Side-chain substitutions in a minibinder against a DUF4252 protein

The binder covered a largely hydrophobic surface on its target, a DUF4252 domain-containing protein from Bacteroidales. Strands supplied isoleucine, valine, leucine and methionine side chains, neighbouring helices added more nonpolar groups, and polar and charged residues lay among them.

The target sequence, which may be one domain of the protein, was: MSMVMTLCGITASATDLFPKLYDSPNIETIYVSKAMMMNSNKSRDILYRQLNIYDSKNLDDLYIYTARTPEGIELADKELDSFKNKNKNLEILMRTKTEKEESVIYGIPSDNSGLYSTLIIMNHGKNFSMIVLTGKISLNFGQGG

The starting binder, 63 residues long, was: SNNPIFKAIVTILAIVLEVFYPKMPVEELRELFEKKAEKIFGVDGKDYDYIFNRVMKEARGVN

Folding the sequences together gives this model.
């Protein structure tokens, strides 16, 4: 009996909302699975304190997409626009803009909870970056220093 | 500094660092962070230390 490497083809996770970015050579991606985030006591503490996540059921995977070339930025803009068109319940939760930089937090509400099933933190300046987190999430916006 | 988007970014970077590099010494993390912060945010200035210190406070409680 030979070694059977179960090569289940590595496919985009069901939580990867931007697979065309993930697969593009003009886009750099950081992916962190739910399992990895929950396997660290310090990460879990941050999740509890800052994202109001008490239960691993409320957390999915984390993706960060970065574009540094005109081609990558154009693709990222197009794919975010397409996502907005497909997800009409996407809300702008916060936006800041300076002469050099625009940042937006988008959210898709989770039913009847006041939490968000999708949070997208987008920063568009010299480069494009977009943090995508799914689950049942809130950010603690009111916590001052 | 009280910008909620900045706070969200610090939170996510702290999670990433603790997941990928839980035992890396702070000085190595600082060098890695400077490279990644420019890559992700295009930061050109001296703000790396400020941002890194905020991330390390969140990740490890270091002041």
């Amino acid at each position: 009996m030979s070694m059977v490497m179960t090569l289940c083809g590595i496919t985009a996770s069901a939580t990867d909302l931007f697979p065309k970015l993930y697969d593009s050579p003009n886009i750099e991606t950081i992916y962190v699975s739910k399992a990895m985030m929950m396997n660290s006591n310090k990460s879990r503490d941050i999740l509890y304190r800052q994202l109001n996540i008490y239960d691993s059921k409320n957390l999915d995977d984390l993706y960060i997409y970065t574009a540094r070339t005109p081609e990558g930025i154009e693709l990222a803009d197009k794919e975010l626009d397409s996502f907005k068109n497909k997800n009409k319940n996407l809300e702008i939760l916060m936006r800041t803009k300076t002469e050099k930089e625009e940042s937006v937090i988008y959210g898709i509400p989770s039913d009847n909870s006041g939490l968000y099933s999708t949070l997208i933190i987008m920063n568009h300046g010299k480069n494009f970056s977009m943090i995508v987190l799914t689950g049942k999430i809130s950010l603690n916006f009111g916590q001052g220093g | 500094s009280n910008n909620p988007i900045f706070k969200a970014i610090v939170t996510i970077l702290a999670i990433v660092l603790e997941v990928f590099y839980p035992k890396m010494p702070v000085e190595e993390l600082r060098e890695l962070f400077e490279k990644k912060a420019e890559k992700i945010f295009g930061v050109d200035g001296k703000d790396y230390d400020y941002i890194f210190n905020r991330v390390m406070k969140e990740a490890r409680g270091v002041n």

The binder's first helix made most of the contacts, with smaller contributions from its second and third. Each design below carried one substitution and was compared with its parent, the best design up to that point. All structures, and every gain, loss or lack of effect, were computed rather than measured.

The first design, I9Q, made the modelled interaction much stronger. In the binder's first helix, Ile9 had rested against target Ile121. Gln9 kept that contact, reached target Ile131, and formed hydrogen bonds to the backbone of Ile121 and to both backbone and side chain of Ser129. Its amide probably satisfied polar groups on the strands that a hydrocarbon could not. The binder also shifted, gaining and losing contacts elsewhere, so the benefit may not have been wholly local. This design became the parent.

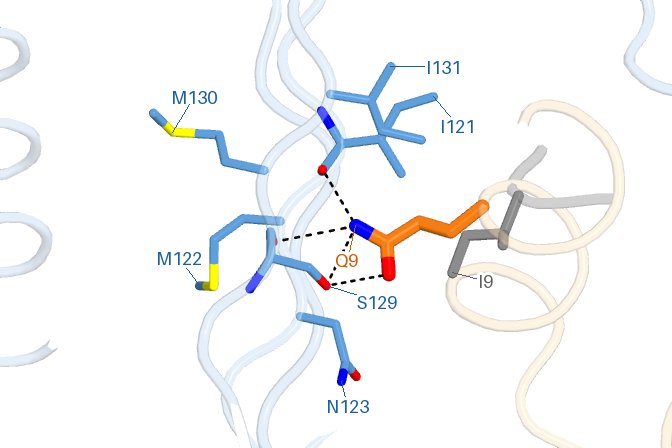
I9Q, with the old side chain in gray, the new one in orange, and target Ile121, Met122, Asn123, Ser129, Met130 and Ile131 in blue. Throughout, dashed lines are the polar contacts of just the one model drawn; the discussion ignores those that don't recur across predictions.

K39R, in the second helix, strengthened the modelled interaction further. Lys39 had formed a salt bridge with target Glu28 and a backbone hydrogen bond with Asn127, while lying near the like charge of target Arg68. Arg39 preserved this arrangement and added a backbone hydrogen bond with Arg68. That bond, and perhaps the broader hydrogen-bonding surface of the guanidinium group, may explain the gain. The substitution was carried forward.

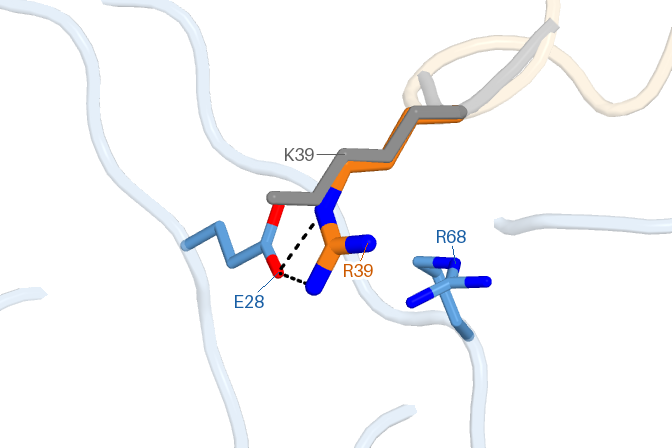
K39R beside target Glu28 and Arg68.

With I12W, the modelled interaction became much weaker. Ile12, in the first helix, had fitted against target Leu51, Leu62 and Ile131. Tryptophan touched these as well as Leu47, Ile53 and Leu133, but binder Glu58 lost its hydrogen bond to target Gln50. Although the indole suited the nonpolar surroundings, it was probably too bulky to fit without disturbing the interface. The parent kept Ile12.

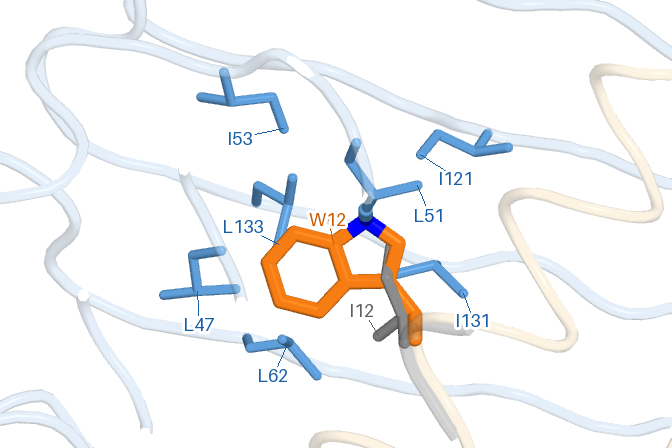
I12W among target Leu47, Leu51, Ile53, Leu62, Ile121, Ile131 and Leu133.

R54E left the modelled interaction essentially unchanged. From the third helix, Arg54 had lain against target Gln50 and hydrogen-bonded to it, whereas glutamate found no lasting partner. Binder Glu58 also lost its bond to Gln50, and binder Thr11 its contact with target Leu51. These contacts apparently contributed little on balance, and the substitution was not retained.

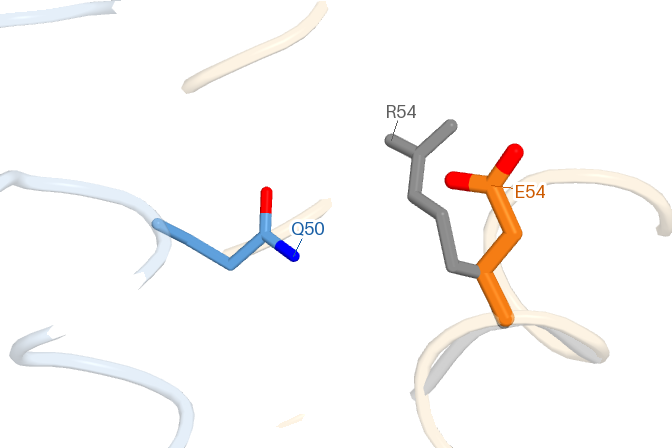
R54E near target Gln50.

An uncharged replacement at the same position, R54Q, also had no clear effect on the modelled interaction. Gln54 made no persistent contact with the target. The losses seen with glutamate recurred, and binder Val55 parted from target Ile46. Hydrogen bonding to target Gln50 again seemed dispensable, perhaps because water could serve in its place. The parent stayed as it was.

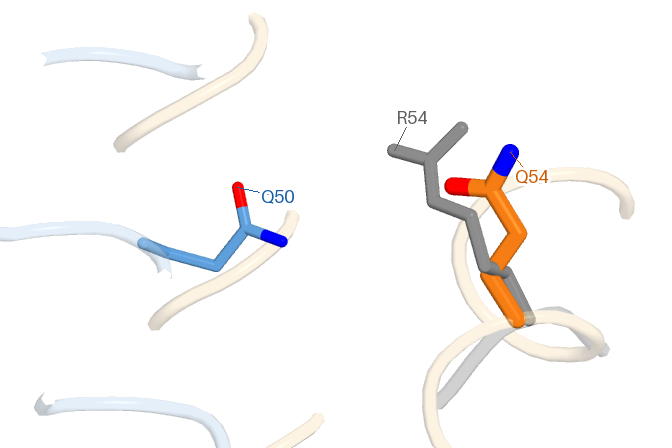
R54Q near target Gln50.

The modelled interaction was about as strong with A59Y as without it. Ala59, in the third helix, had only grazed target Lys42 and Ile46. Tyrosine lay against both and against Ser43, with a hydrogen bond to Ser43 and a backbone hydrogen bond to Lys42. However, binder Ile15 lost contact with Ser43, and binder Val55 with Ile46. The ring may simply have traded old contacts for new ones, and it was not kept.

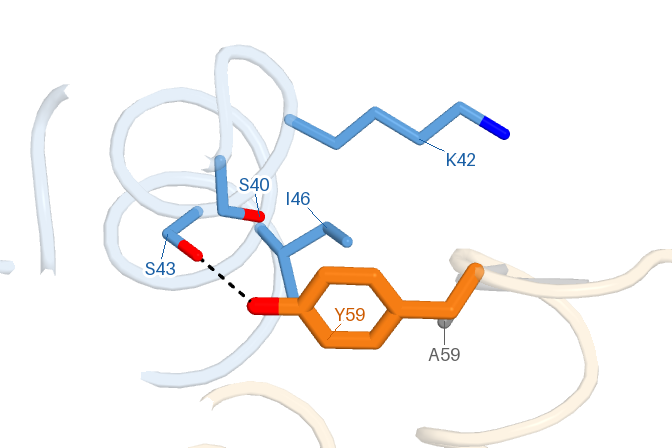
A59Y with target Ser40, Lys42, Ser43 and Ile46.

E38H neither strengthened nor weakened the modelled interaction appreciably. Glutamate and histidine at this second-helix position both made only glancing contact with target Asn127, so removing the negative charge presumably altered little that the target could sense. Glu38 remained.

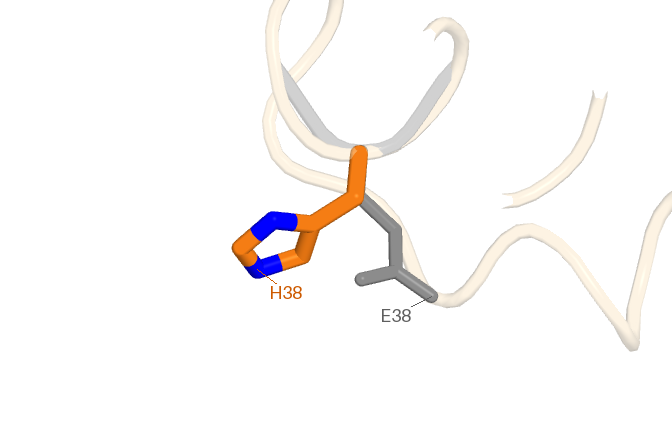
E38H, with no target residue near enough to be drawn.

F41Y weakened the modelled interaction and was set aside. Phe41, in the second helix, had rested on target Ser129, and tyrosine did the same. Elsewhere, binder Arg54 lost its hydrogen bond to target Gln50, but that loss had been tolerated before, so the contacts did not explain the result. One possibility is that the added hydroxyl was shielded from water without gaining a partner.

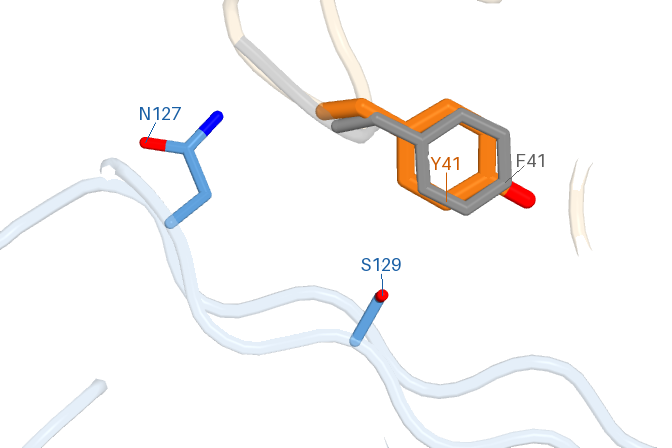
F41Y beside target Asn127 and Ser129.

The V26P design roughly matched its parent in modelled strength. Neither valine nor proline at this second-helix site held a contact with the target. Proline often disrupts helices, but here it carried no evident cost, although binder Ile15 and Val55 lost their respective contacts with target Ser43 and Ile46. It was not carried forward.

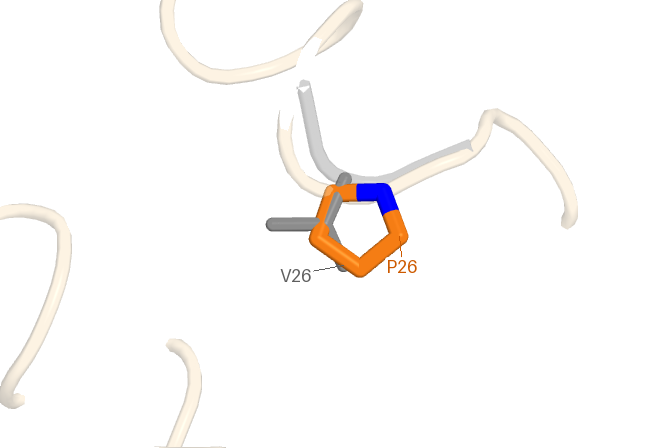
V26P, with no target residue close enough to appear.

F6L, in the first helix, gave a stronger modelled interaction. Phe6 had pressed against target Asn123, whereas the smaller leucine only brushed Asn123 and Glu101. Binder Pro4 gained a contact with target Thr96, while binder Glu58 lost its hydrogen bond to Gln50. Removing an aromatic ring from this polar patch may have let the start of the helix settle more comfortably. This design, which also held I9Q and K39R, became the parent.

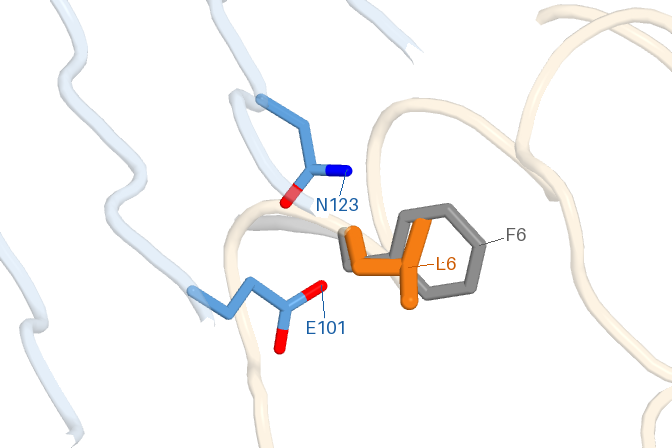
F6L beside target Glu101 and Asn123.

R30K made little difference to the modelled interaction. The exchange preserved a positive charge at a second-helix position where neither side chain steadily engaged the target, which probably accounts for the result. The parent retained Arg30.

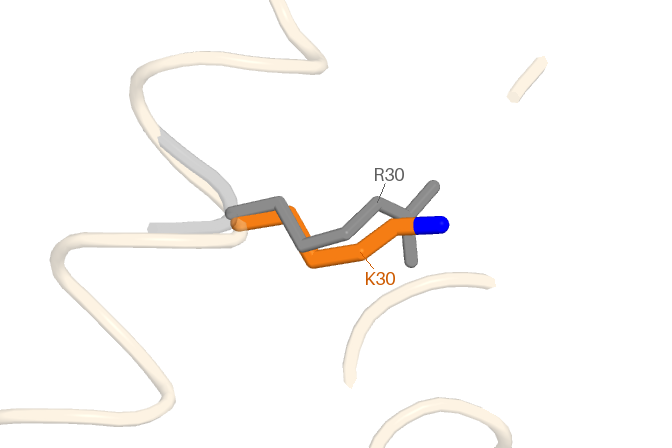
R30K, with no target residue within drawing range.

After V19M, the modelled interaction stayed at about the same strength. Val19, in the first helix, had touched target Met36 and Met37. The longer methionine kept Met37 but exchanged Met36 for Ser40 and Ser43. Its extra reach thus led toward polar residues, which presumably offered a hydrophobic side chain no advantage. Valine was kept.

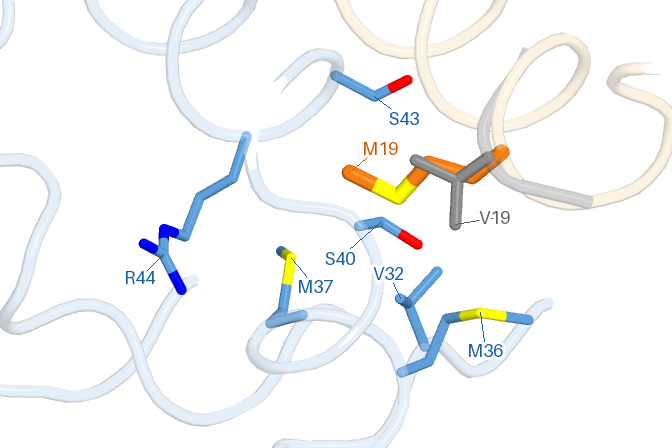
V19M with target Val32, Met36, Met37, Ser40, Ser43 and Arg44.

I5Y sharply weakened the modelled interaction. Near the start of the first helix, Ile5 had sat on the target strands against Met94, Arg95, Ser103, Val104 and Ile105. Tyrosine kept these neighbours, added Thr96 and hydrogen-bonded to the Arg95 backbone. At the same time, target Thr96 lost its hydrogen bond with binder Asn3 and its contact with binder Pro4. The large ring probably displaced the adjoining binder residues, at a cost its own contacts could not repay. Ile5 stayed.

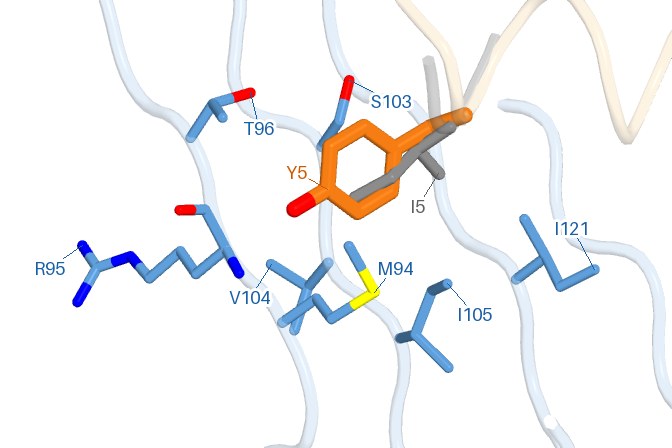
I5Y against target Met94, Arg95, Thr96, Ser103, Val104, Ile105 and Ile121.

Reversing a charge with E34R left the modelled interaction much as it had been. Neither glutamate nor arginine at this second-helix position had a stable partner on the target, and any longer-range electrostatic effect appeared to be small. The parent was unchanged.

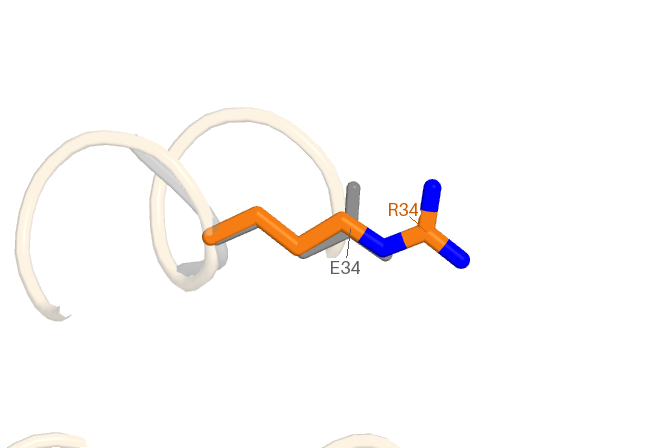
E34R, with no target residue near enough to be shown.

F20Y was neutral in its effect on the modelled interaction. Phe20, in the first helix, had contacted target Ile30, Val32 and Met36. Tyrosine gave up Ile30 but formed a hydrogen bond to the backbone of target Tyr31. Unlike the tyrosine at binder position 41, it therefore found a polar partner, which may have offset the lost packing. The substitution was not adopted.

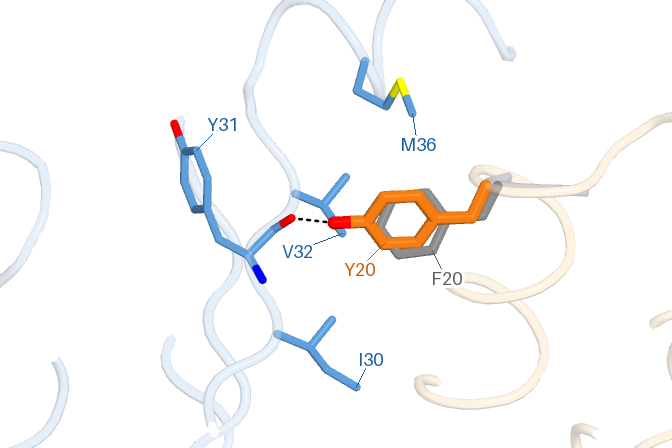
F20Y with target Ile30, Tyr31, Val32 and Met36.

With I15F, the modelled interaction held steady. Ile15, in the first helix, had lain against target Ile46 and Leu47, and phenylalanine extended the contact to Met37, Ser43 and Leu62. Meanwhile, binder Arg39 lost its packing against target Glu28. The site seemed to have room for a ring without rewarding it, and the parent kept isoleucine.

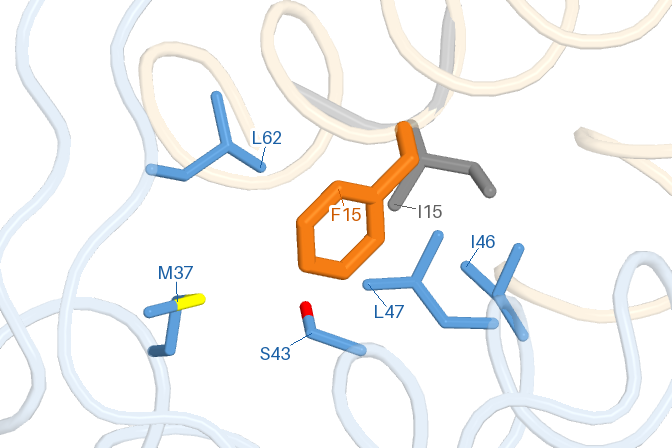
I15F among target Met37, Ser43, Ile46, Leu47 and Leu62.

N3Q produced a weaker modelled interaction. From the loop before the first helix, Asn3 had hydrogen-bonded to target Thr96, Glu101 and Ser103. Glutamine carries the same amide one methylene farther out, yet it maintained none of these bonds, suggesting that the site required the shorter reach. A new contact between binder Ala8 and target Phe141 evidently did not compensate, and Asn3 was retained.

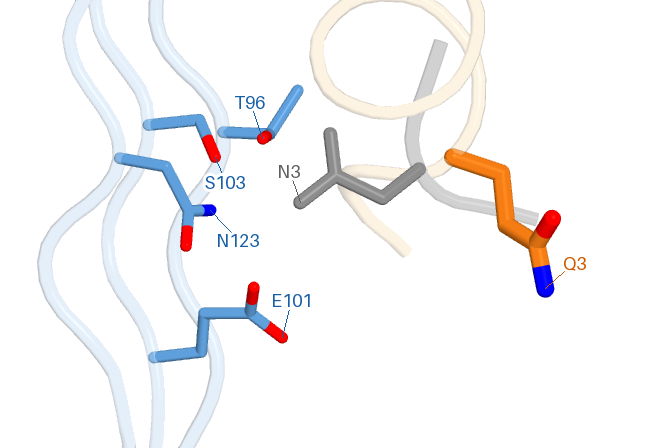
N3Q near target Thr96, Glu101, Ser103 and Asn123.

R54T brought no appreciable change in the modelled interaction. The short threonine scarcely reached target Gln50 and lacked the hydrogen bond that arginine had made. Together with the glutamate and glutamine designs, this suggested that binder position 54 contributed little. The substitution was not taken up.

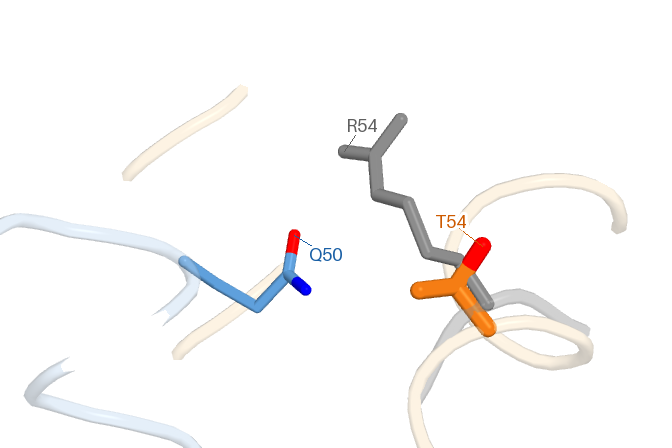
R54T near target Gln50.

The modelled interaction weakened with N3K. Lysine formed a salt bridge with target Glu101, but it replaced the hydrogen bonds that Asn3 had shared among Thr96, Glu101 and Ser103. As with glutamine, a longer side chain seemed unable to reproduce that compact network, even with a complementary charge. The parent kept Asn3.

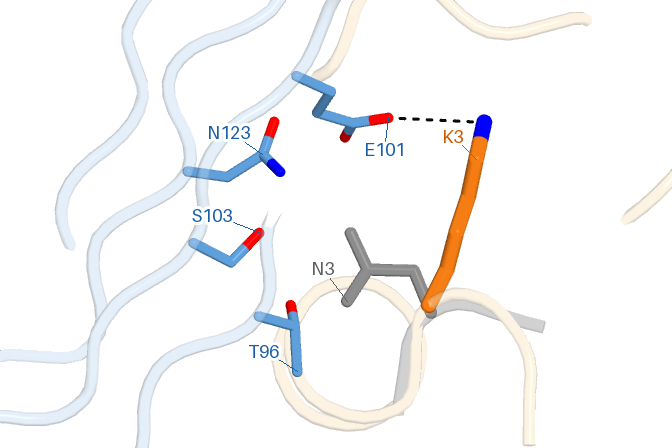
N3K near target Thr96, Glu101, Ser103 and Asn123.

The best design of the series combined F6L, I9Q and K39R. Its modelled interaction was much stronger than that of the starting binder, and its interface was predicted with confidence.

Its sequence was: SNNPILKAQVTILAIVLEVFYPKMPVEELRELFEKKAERIFGVDGKDYDYIFNRVMKEARGVN

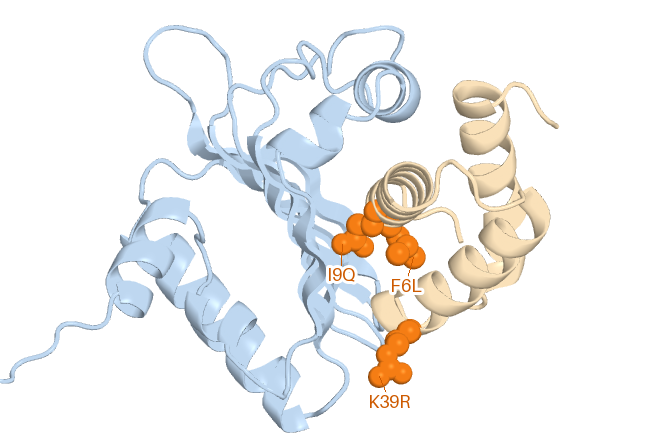
The whole final complex, with the target in pale blue, the binder in pale orange and the side chains introduced by F6L, I9Q and K39R as orange spheres.

Against this target, the predictions favored a first helix that combined moderately sized hydrophobic side chains with well-placed amides. Binder Ile5 suited the strand surface around target Met94 and Ile105, and binder Ile12 the patch formed by Leu51, Leu62 and Ile131. Binder Gln9 supplied hydrogen bonds to target Ile121 and Ser129, while Asn3, in the preceding binder loop, linked target Thr96, Glu101 and Ser103. Binder positions 15, 19 and 20 extended the nonpolar contact and tolerated the larger residues tried, without benefit. Leucine was preferred to phenylalanine at position 6, and arginine to lysine at position 39, opposite target Glu28.

The predictions were largely indifferent to the substitutions tried at binder positions 26, 30, 34, 38, 54 and 59. They disfavored tyrosine at position 41, longer side chains at position 3 and, most strongly, large aromatic rings at positions 5 and 12, even though those rings touched more of the target.